How can a small helical protein hold on to a surface that mixes charged side chains with small and nonpolar ones? That is the problem posed by this site on the citrate lyase acyl carrier protein from Mesoplasma, where arginines and aspartates lie near glycine, alanine, leucine and isoleucine.

Target: MKITKKAMAGSVESGDILVTLEPSTTDKLDIVLTSTFDKQYHKNILDVAEQQLAALNITSGKVILNDQGALPGAIRARIITAVDRMGDAQ

Starting binder, 73 residues: SEREKKIKKFLENFVSTAKDLIDVIKKKMKKAKEAIEKGKKPKQFKFIPALLKLLKELPQQYPVAFYIEFIAQ

Backbone model:
């Protein structure tokens, strides 16, 4: 499935993550991460996000993650919510 | 206190996250019901078990953080 519409979930509050989905003209999935954690933890955040997007069959589009210290379960939940909202924006 | 404010923020984040996830589950169940009523395949059912598992696991992450903060006093 491609990201076909802009959608958002979460917040930039402490302990949360803001997930923004944007359409792209490429066939690639582009994940952009900004996080309050040190760069060595970015891979852990990206791994959780990539796994969750793969489980949702997202194969292309831009996913912008603005992390303020979110727990892994919150990262997954916000991604799931954003993808659901994308589907609702008919 | 600073500890009480931190616990309150964790609870607020949990409540917000759980509400959004419950809304996703409700929407998928509604769409599945509508598909069945139209004699169509309810594609949404394959995602619901994983969503329910995530919803069950969310509180476990937040209560541990509270105990750690409380004990460190």
């Amino acid at each position: 499935m491609k990201i076909t519409k802009k959608a958002m979930a979460g917040s930039v509050e402490s302990g949360d993550i803001l997930v923004t989905l944007e359409p792209s003209t490429t066939d690639k999935l582009d994940i952009v991460l900004t996080s309050t954690f040190d760069k060595q933890y970015h891979k852990n955040i990206l791994d959780v996000a990539e796994q969750q997007l793969a489980a949702l069959n997202i194969t292309s589009g831009k996913v912008i993650l603005n992390d303020q210290g979110a727990l892994p379960g919150a990262i997954r939940a916000r991604i799931i919510t954003a993808v659901d909202r994308m589907g609702d924006a008919q | 206190s600073e500890r009480e404010k931190k616990i309150k923020k964790f609870l607020e984040n949990f409540v917000s996250t759980a509400k959004d996830l419950i809304d996703v589950i409700k929407k998928k169940m509604k769409k599945a019901k509508e598909a069945i009523e139209k004699g169509k395949k309810p594609k949404q059912f394959k995602f619901i078990p994983a969503l329910l598992k995530l919803l069950k696991e969310l509180p476990q992450q937040y209560p541990v953080a509270f105990y750690i903060e409380f004990i460190a006093q």

Structures and outcomes here are computed rather than measured, with each verdict on binding resting on a predicted interface score. Each design is built on and compared with the working design, the best so far, beginning with the starting binder. Substitutions always refer to binder residues.

What does V15K do to a helix 1 valine that has no consistent contact with the target?

Prediction: It is deleterious. The lysine also lacks a steady partner, but the pose shifts. Binder T17 and E57 gain contacts, while K9, N13 and L51 each lose one, suggesting an indirect effect.

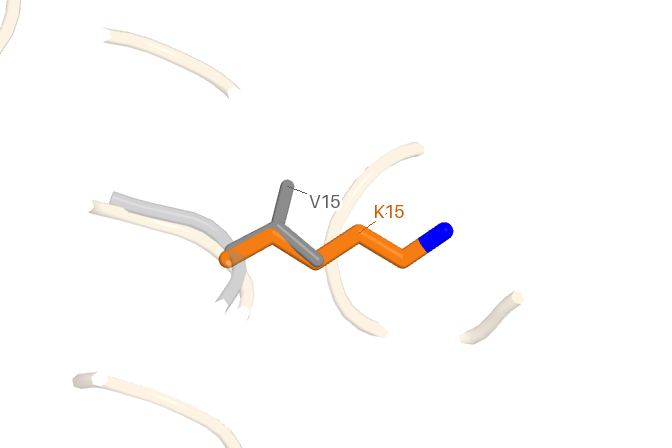
V15K, with no target residue near enough to draw; close-ups show the old side chain in gray, the new in orange and target residues in blue. Here and below, any dashes link polar atoms that lie close in one sampled model; some don't hold up in repeat predictions, and the text doesn't count them.

Binder L54, in helix 2, rests against target G73, R76 and A77. How does L54T fare?

Prediction: It is far inferior by the score, and no reliable pose emerges. Threonine is shorter and more polar, so it probably covers this patch poorly.

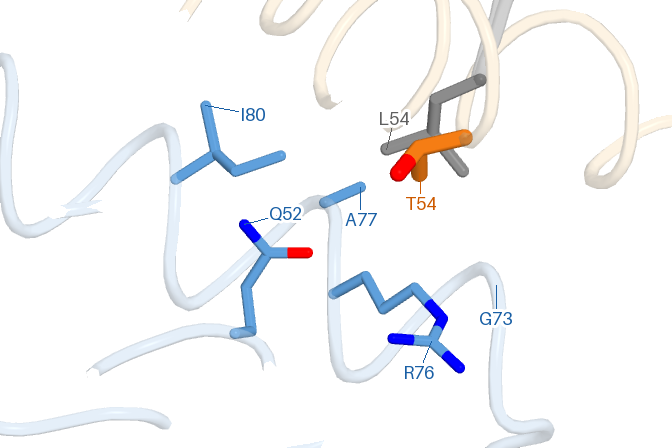
L54T with target G73, R76, A77 and I80.

Binder F47, in helix 2, only grazes target A55. What follows from F47R?

Prediction: The change is neutral and is not kept. The arginine lies against target L56, and the aromatic ring appears to matter little here.

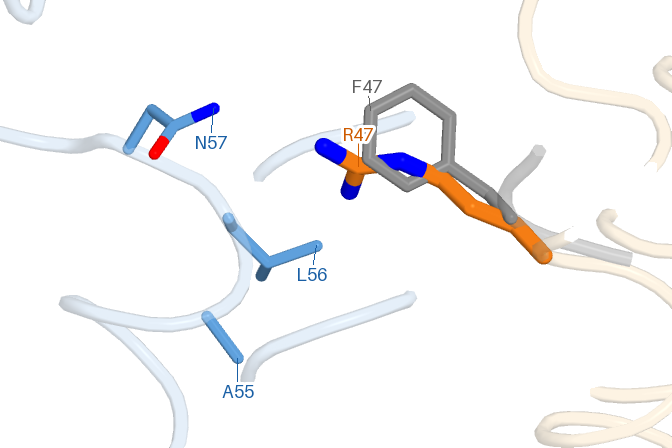
F47R with target A55, L56 and N57.

Binder K9, in helix 1, touches target S14, whereas V15 and the helix 2 residues F45 and E57 have no steady partners. What about K9T+V15K+F45L+E57I?

Prediction: The set is strongly beneficial and becomes the working design. T9 just brushes target E13 and S14, and the other new residues make no lasting contact. Binder Q61 gains packing against target G73, while N13, L58 and Y62 each lose an interaction. These contacts do not explain the gain, and no single substitution can be credited. Notably, the set includes V15K, which was unfavorable alone.

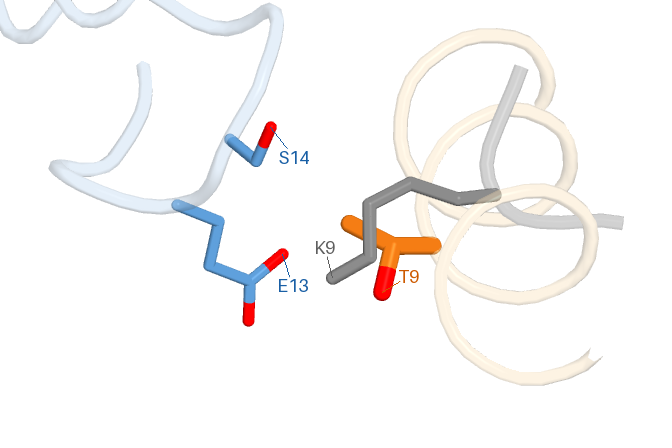
K9T with target E13 and S14.

Binder D20, in helix 1, forms salt bridges with target R78 and R85 and leans on T81. What is the effect of D20E?

Prediction: It is strongly deleterious, leaving the binder's placement uncertain. The charge is unchanged, so the extra methylene may put the carboxylate out of register with the arginines.

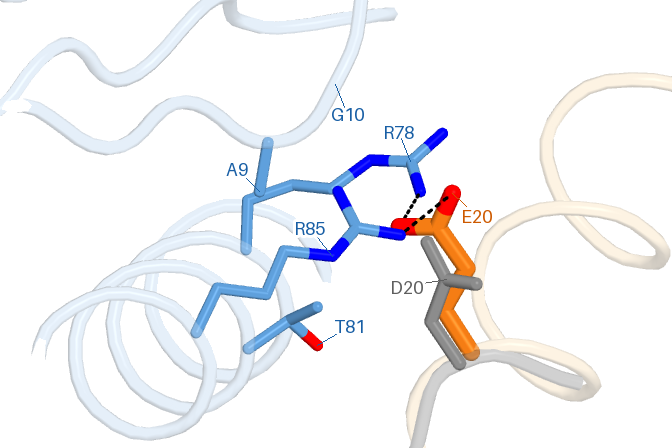
D20E with target R78, T81 and R85.

Binder T9 brushes target E13 and S14, L21 meets I80, and L54 covers G73, R76 and A77. Binder Q61 touches target L71 and G73, hydrogen-bonding to the latter's backbone. How does T9D+L21F+L54N+Q61E compare?

Prediction: The score places it far below the working design, with no dependable pose. A polar residue at 54 is a plausible cause, but the four effects cannot be separated.

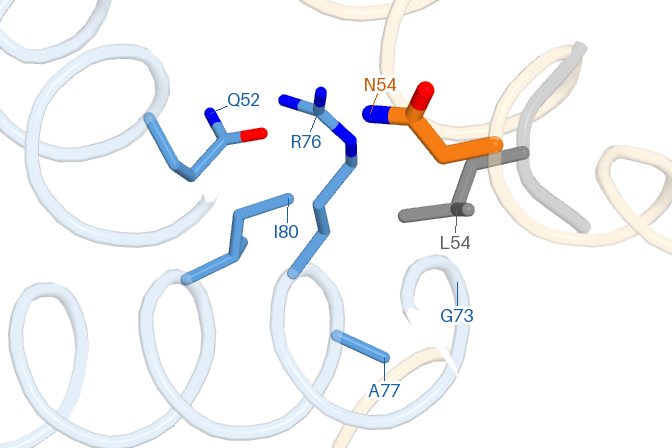
L54N, overlaid on the working design's pose, with target G73, R76 and A77.

What does F47P do to the phenylalanine that grazes target A55?

Prediction: It is strongly deleterious, and the complex cannot be modelled with confidence. Since arginine is tolerated, the likely trouble is the backbone: proline lacks an amide hydrogen and may distort helix 2.

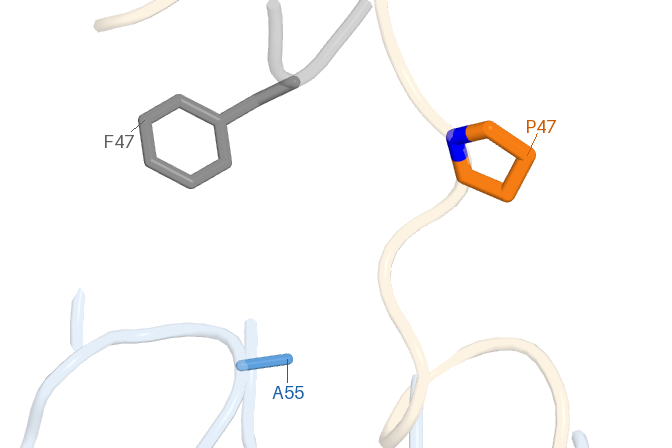
F47P, overlaid on the working design's pose, with target A55.

Binder N13 hydrogen-bonds to the backbone of target S14 and touches D16, D20 bridges R78 and R85, and L21 meets I80. Binder V64 has no regular partner. What comes of N13S+D20H+L21T+V64E?

Prediction: This design is far inferior by the score and has no trustworthy pose. Losing the carboxylate at 20 could suffice, though the other substitutions may contribute.

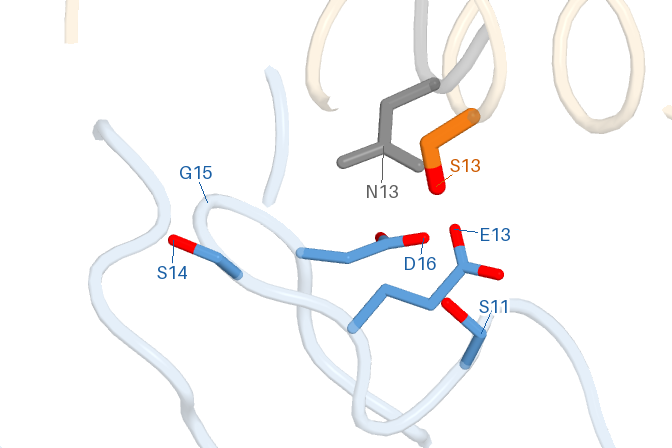
N13S, overlaid on the working design's pose, with target S14, G15 and D16.

Binder Q61, in helix 2, lies against target L71 and G73 and hydrogen-bonds to the G73 backbone. What does Q61E do alone?

Prediction: It is strongly deleterious. Yet the glutamate touches target L71, P72 and G73 and hydrogen-bonds to the backbone of G73 and A74, while binder L58, V64 and A65 gain contacts. The added contacts do not account for the result; perhaps stripping water from a charge costs more than they return.

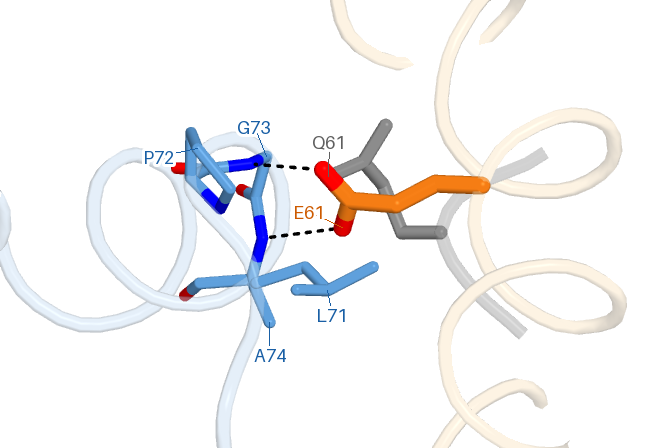
Q61E with target L71, P72, G73 and A74.

How does L54M affect the leucine covering target G73, R76 and A77?

Prediction: The score falls far short of the working design's. Methionine reaches target R76 and I80 but leaves G73 and A77, and binder T17 loses its hydrogen bond to target R78. Nonpolar character alone seems insufficient without leucine's branched shape.

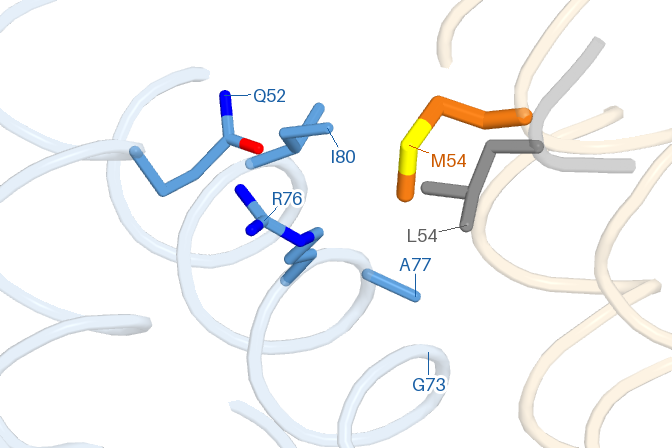
L54M with target G73, R76, A77 and I80.

And L54W, at that same contact with target G73, R76 and A77?

Prediction: Tryptophan is strongly deleterious. It retains only target R76, and binder Q61 stops packing on G73, although helix 1 gains some contacts. The broad ring probably cannot settle where leucine does.

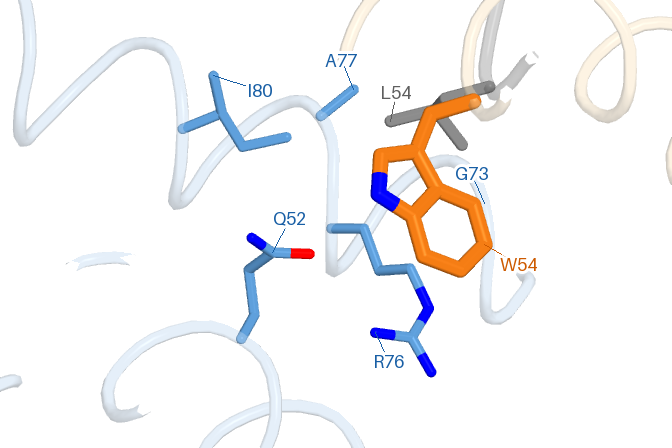
L54W with target G73, R76, A77 and I80.

What happens with D20Y, at the aspartate paired with target R78 and R85?

Prediction: It is far inferior by the score, and no convincing pose is found. Tyrosine cannot form salt bridges, and its bulk may crowd the site.

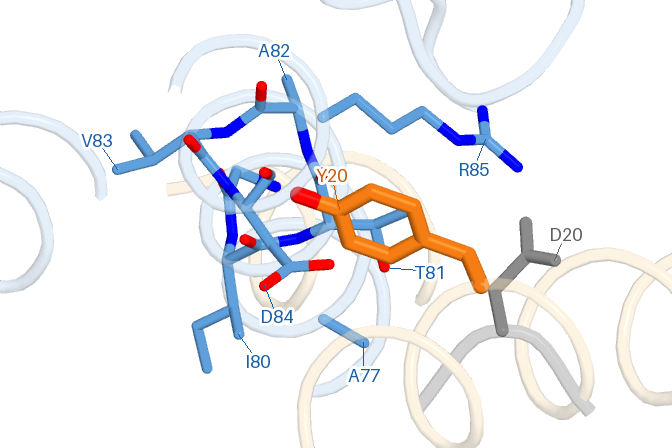
D20Y, overlaid on the working design's pose, with target A77, I80, T81, D84 and R85.

Binder P63, in helix 2, has no sustained contact with the target. What does P63A bring?

Prediction: It is beneficial and is carried into the working design. The alanine has no steady partner either. Binder T17, V24 and L58 gain packing on target A74, T81 and G73 respectively, while L54 and Q61 give up some. Removing proline may let the helix adopt a more regular shape.

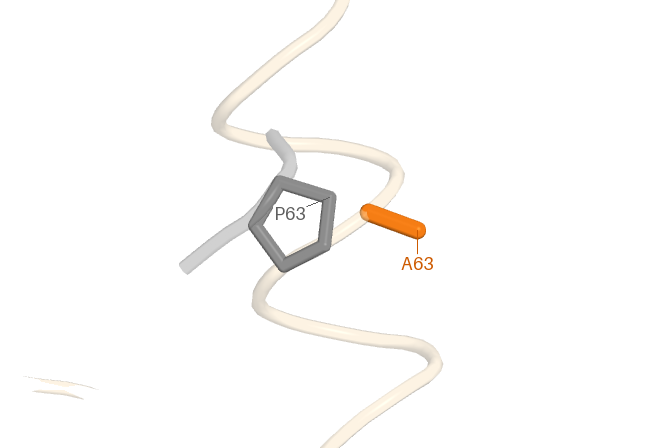
P63A, with no target residue near enough to draw.

Binder T17 touches target A74 and hydrogen-bonds to R78, L54 rests on R76 and A77, and both Y62 and A65 meet L71. How does T17Q+L54E+Y62F+A65Q fare?

Prediction: The combination is strongly deleterious, with the pose unresolved. A charge in place of L54 is suspect given the other results there, but is not tested alone.

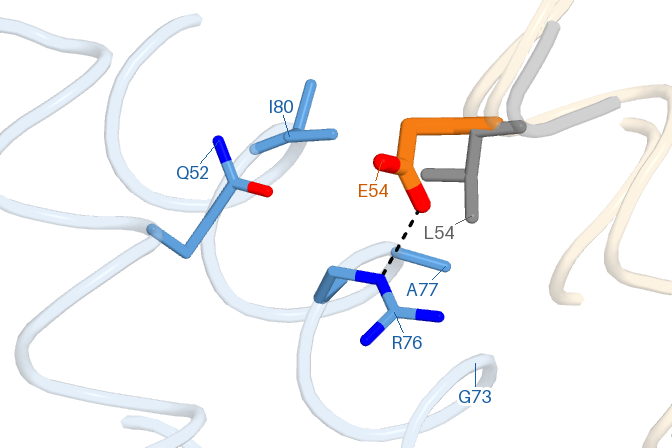
L54E with target G73, R76, A77 and I80.

What does D20N do to the aspartate that bridges target R78 and R85?

Prediction: By the score it is far inferior, again without a reliable pose. Asparagine keeps the size but loses the charge. Together with glutamate and tyrosine, it suggests that both short reach and negative charge are needed.

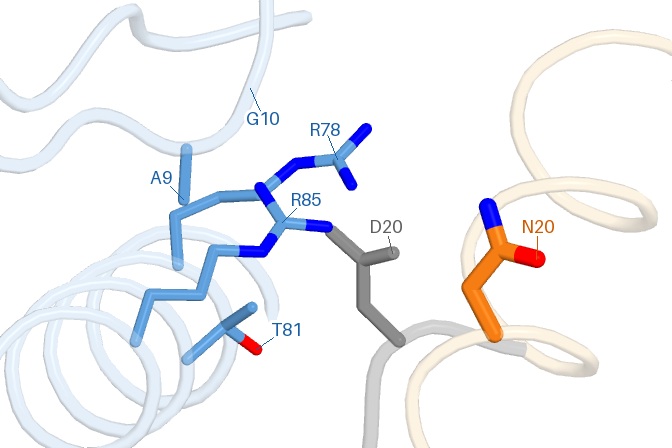
D20N, overlaid on the working design's pose, with target R78, T81 and R85.

Binder Q61 hydrogen-bonds to the backbone of target G73. What results from Q61Y?

Prediction: The substitution is strongly deleterious. Tyrosine packs against target L71, P72 and G73 without that hydrogen bond, and binder Y62 moves from target L71 to A74. With Q61E, this suggests a preference for a neutral amide.

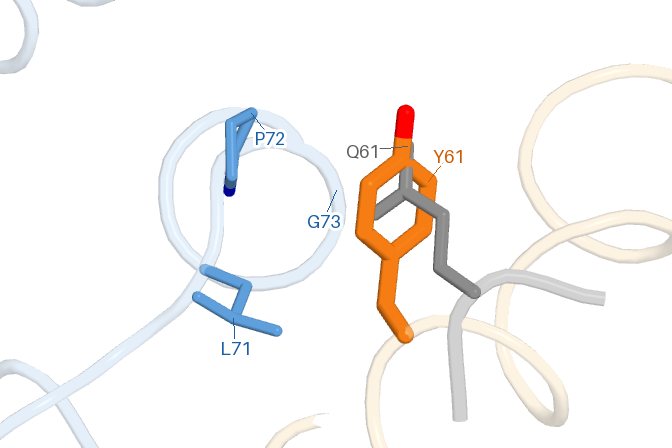
Q61Y with target L71, P72 and G73.

The best design overall carries K9T+V15K+F45L+E57I+P63A. It is far superior to the start by the score, and its predicted interface is confident.

Final binder: SEREKKIKTFLENFKSTAKDLIDVIKKKMKKAKEAIEKGKKPKQLKFIPALLKLLKILPQQYAVAFYIEFIAQ

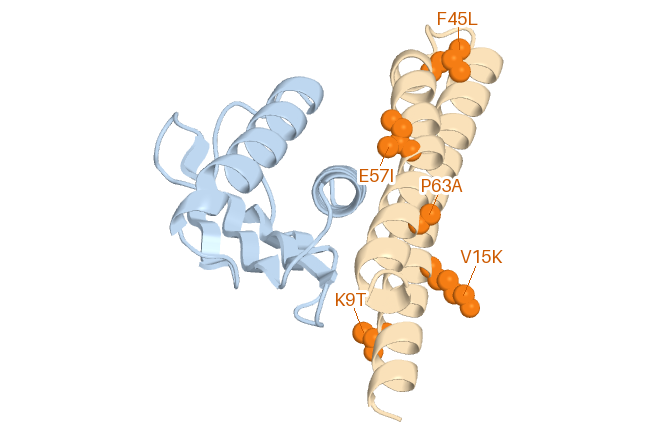
The final complex, with the target pale blue, the binder pale orange and side chains that differ from the start as orange spheres.

The predictions favor a binder with a short acid, D20, facing target R78 and R85; a leucine at 54 against target R76 and A77; and a glutamine at 61 bonding to the target G73 backbone. Every replacement tried at these positions is predicted to be strongly deleterious, even the conservative ones.

Other modelled contacts are not tested individually. Binder N13 hydrogen-bonds to the target G15 backbone, S16 and T17 to target R78, and K27 and K31 supply positive charge to the target's D84 and D88 patch. Nonpolar binder L21, V24 and L51 surround target I80, L58 covers G73, and Y62 and A65 meet L71.

The predicted gains come from positions with little or no direct contact. The predictions therefore favor exploring there while preserving the central side chains, avoiding proline at 47 and 63, and not treating extra contacts as proof of tighter binding.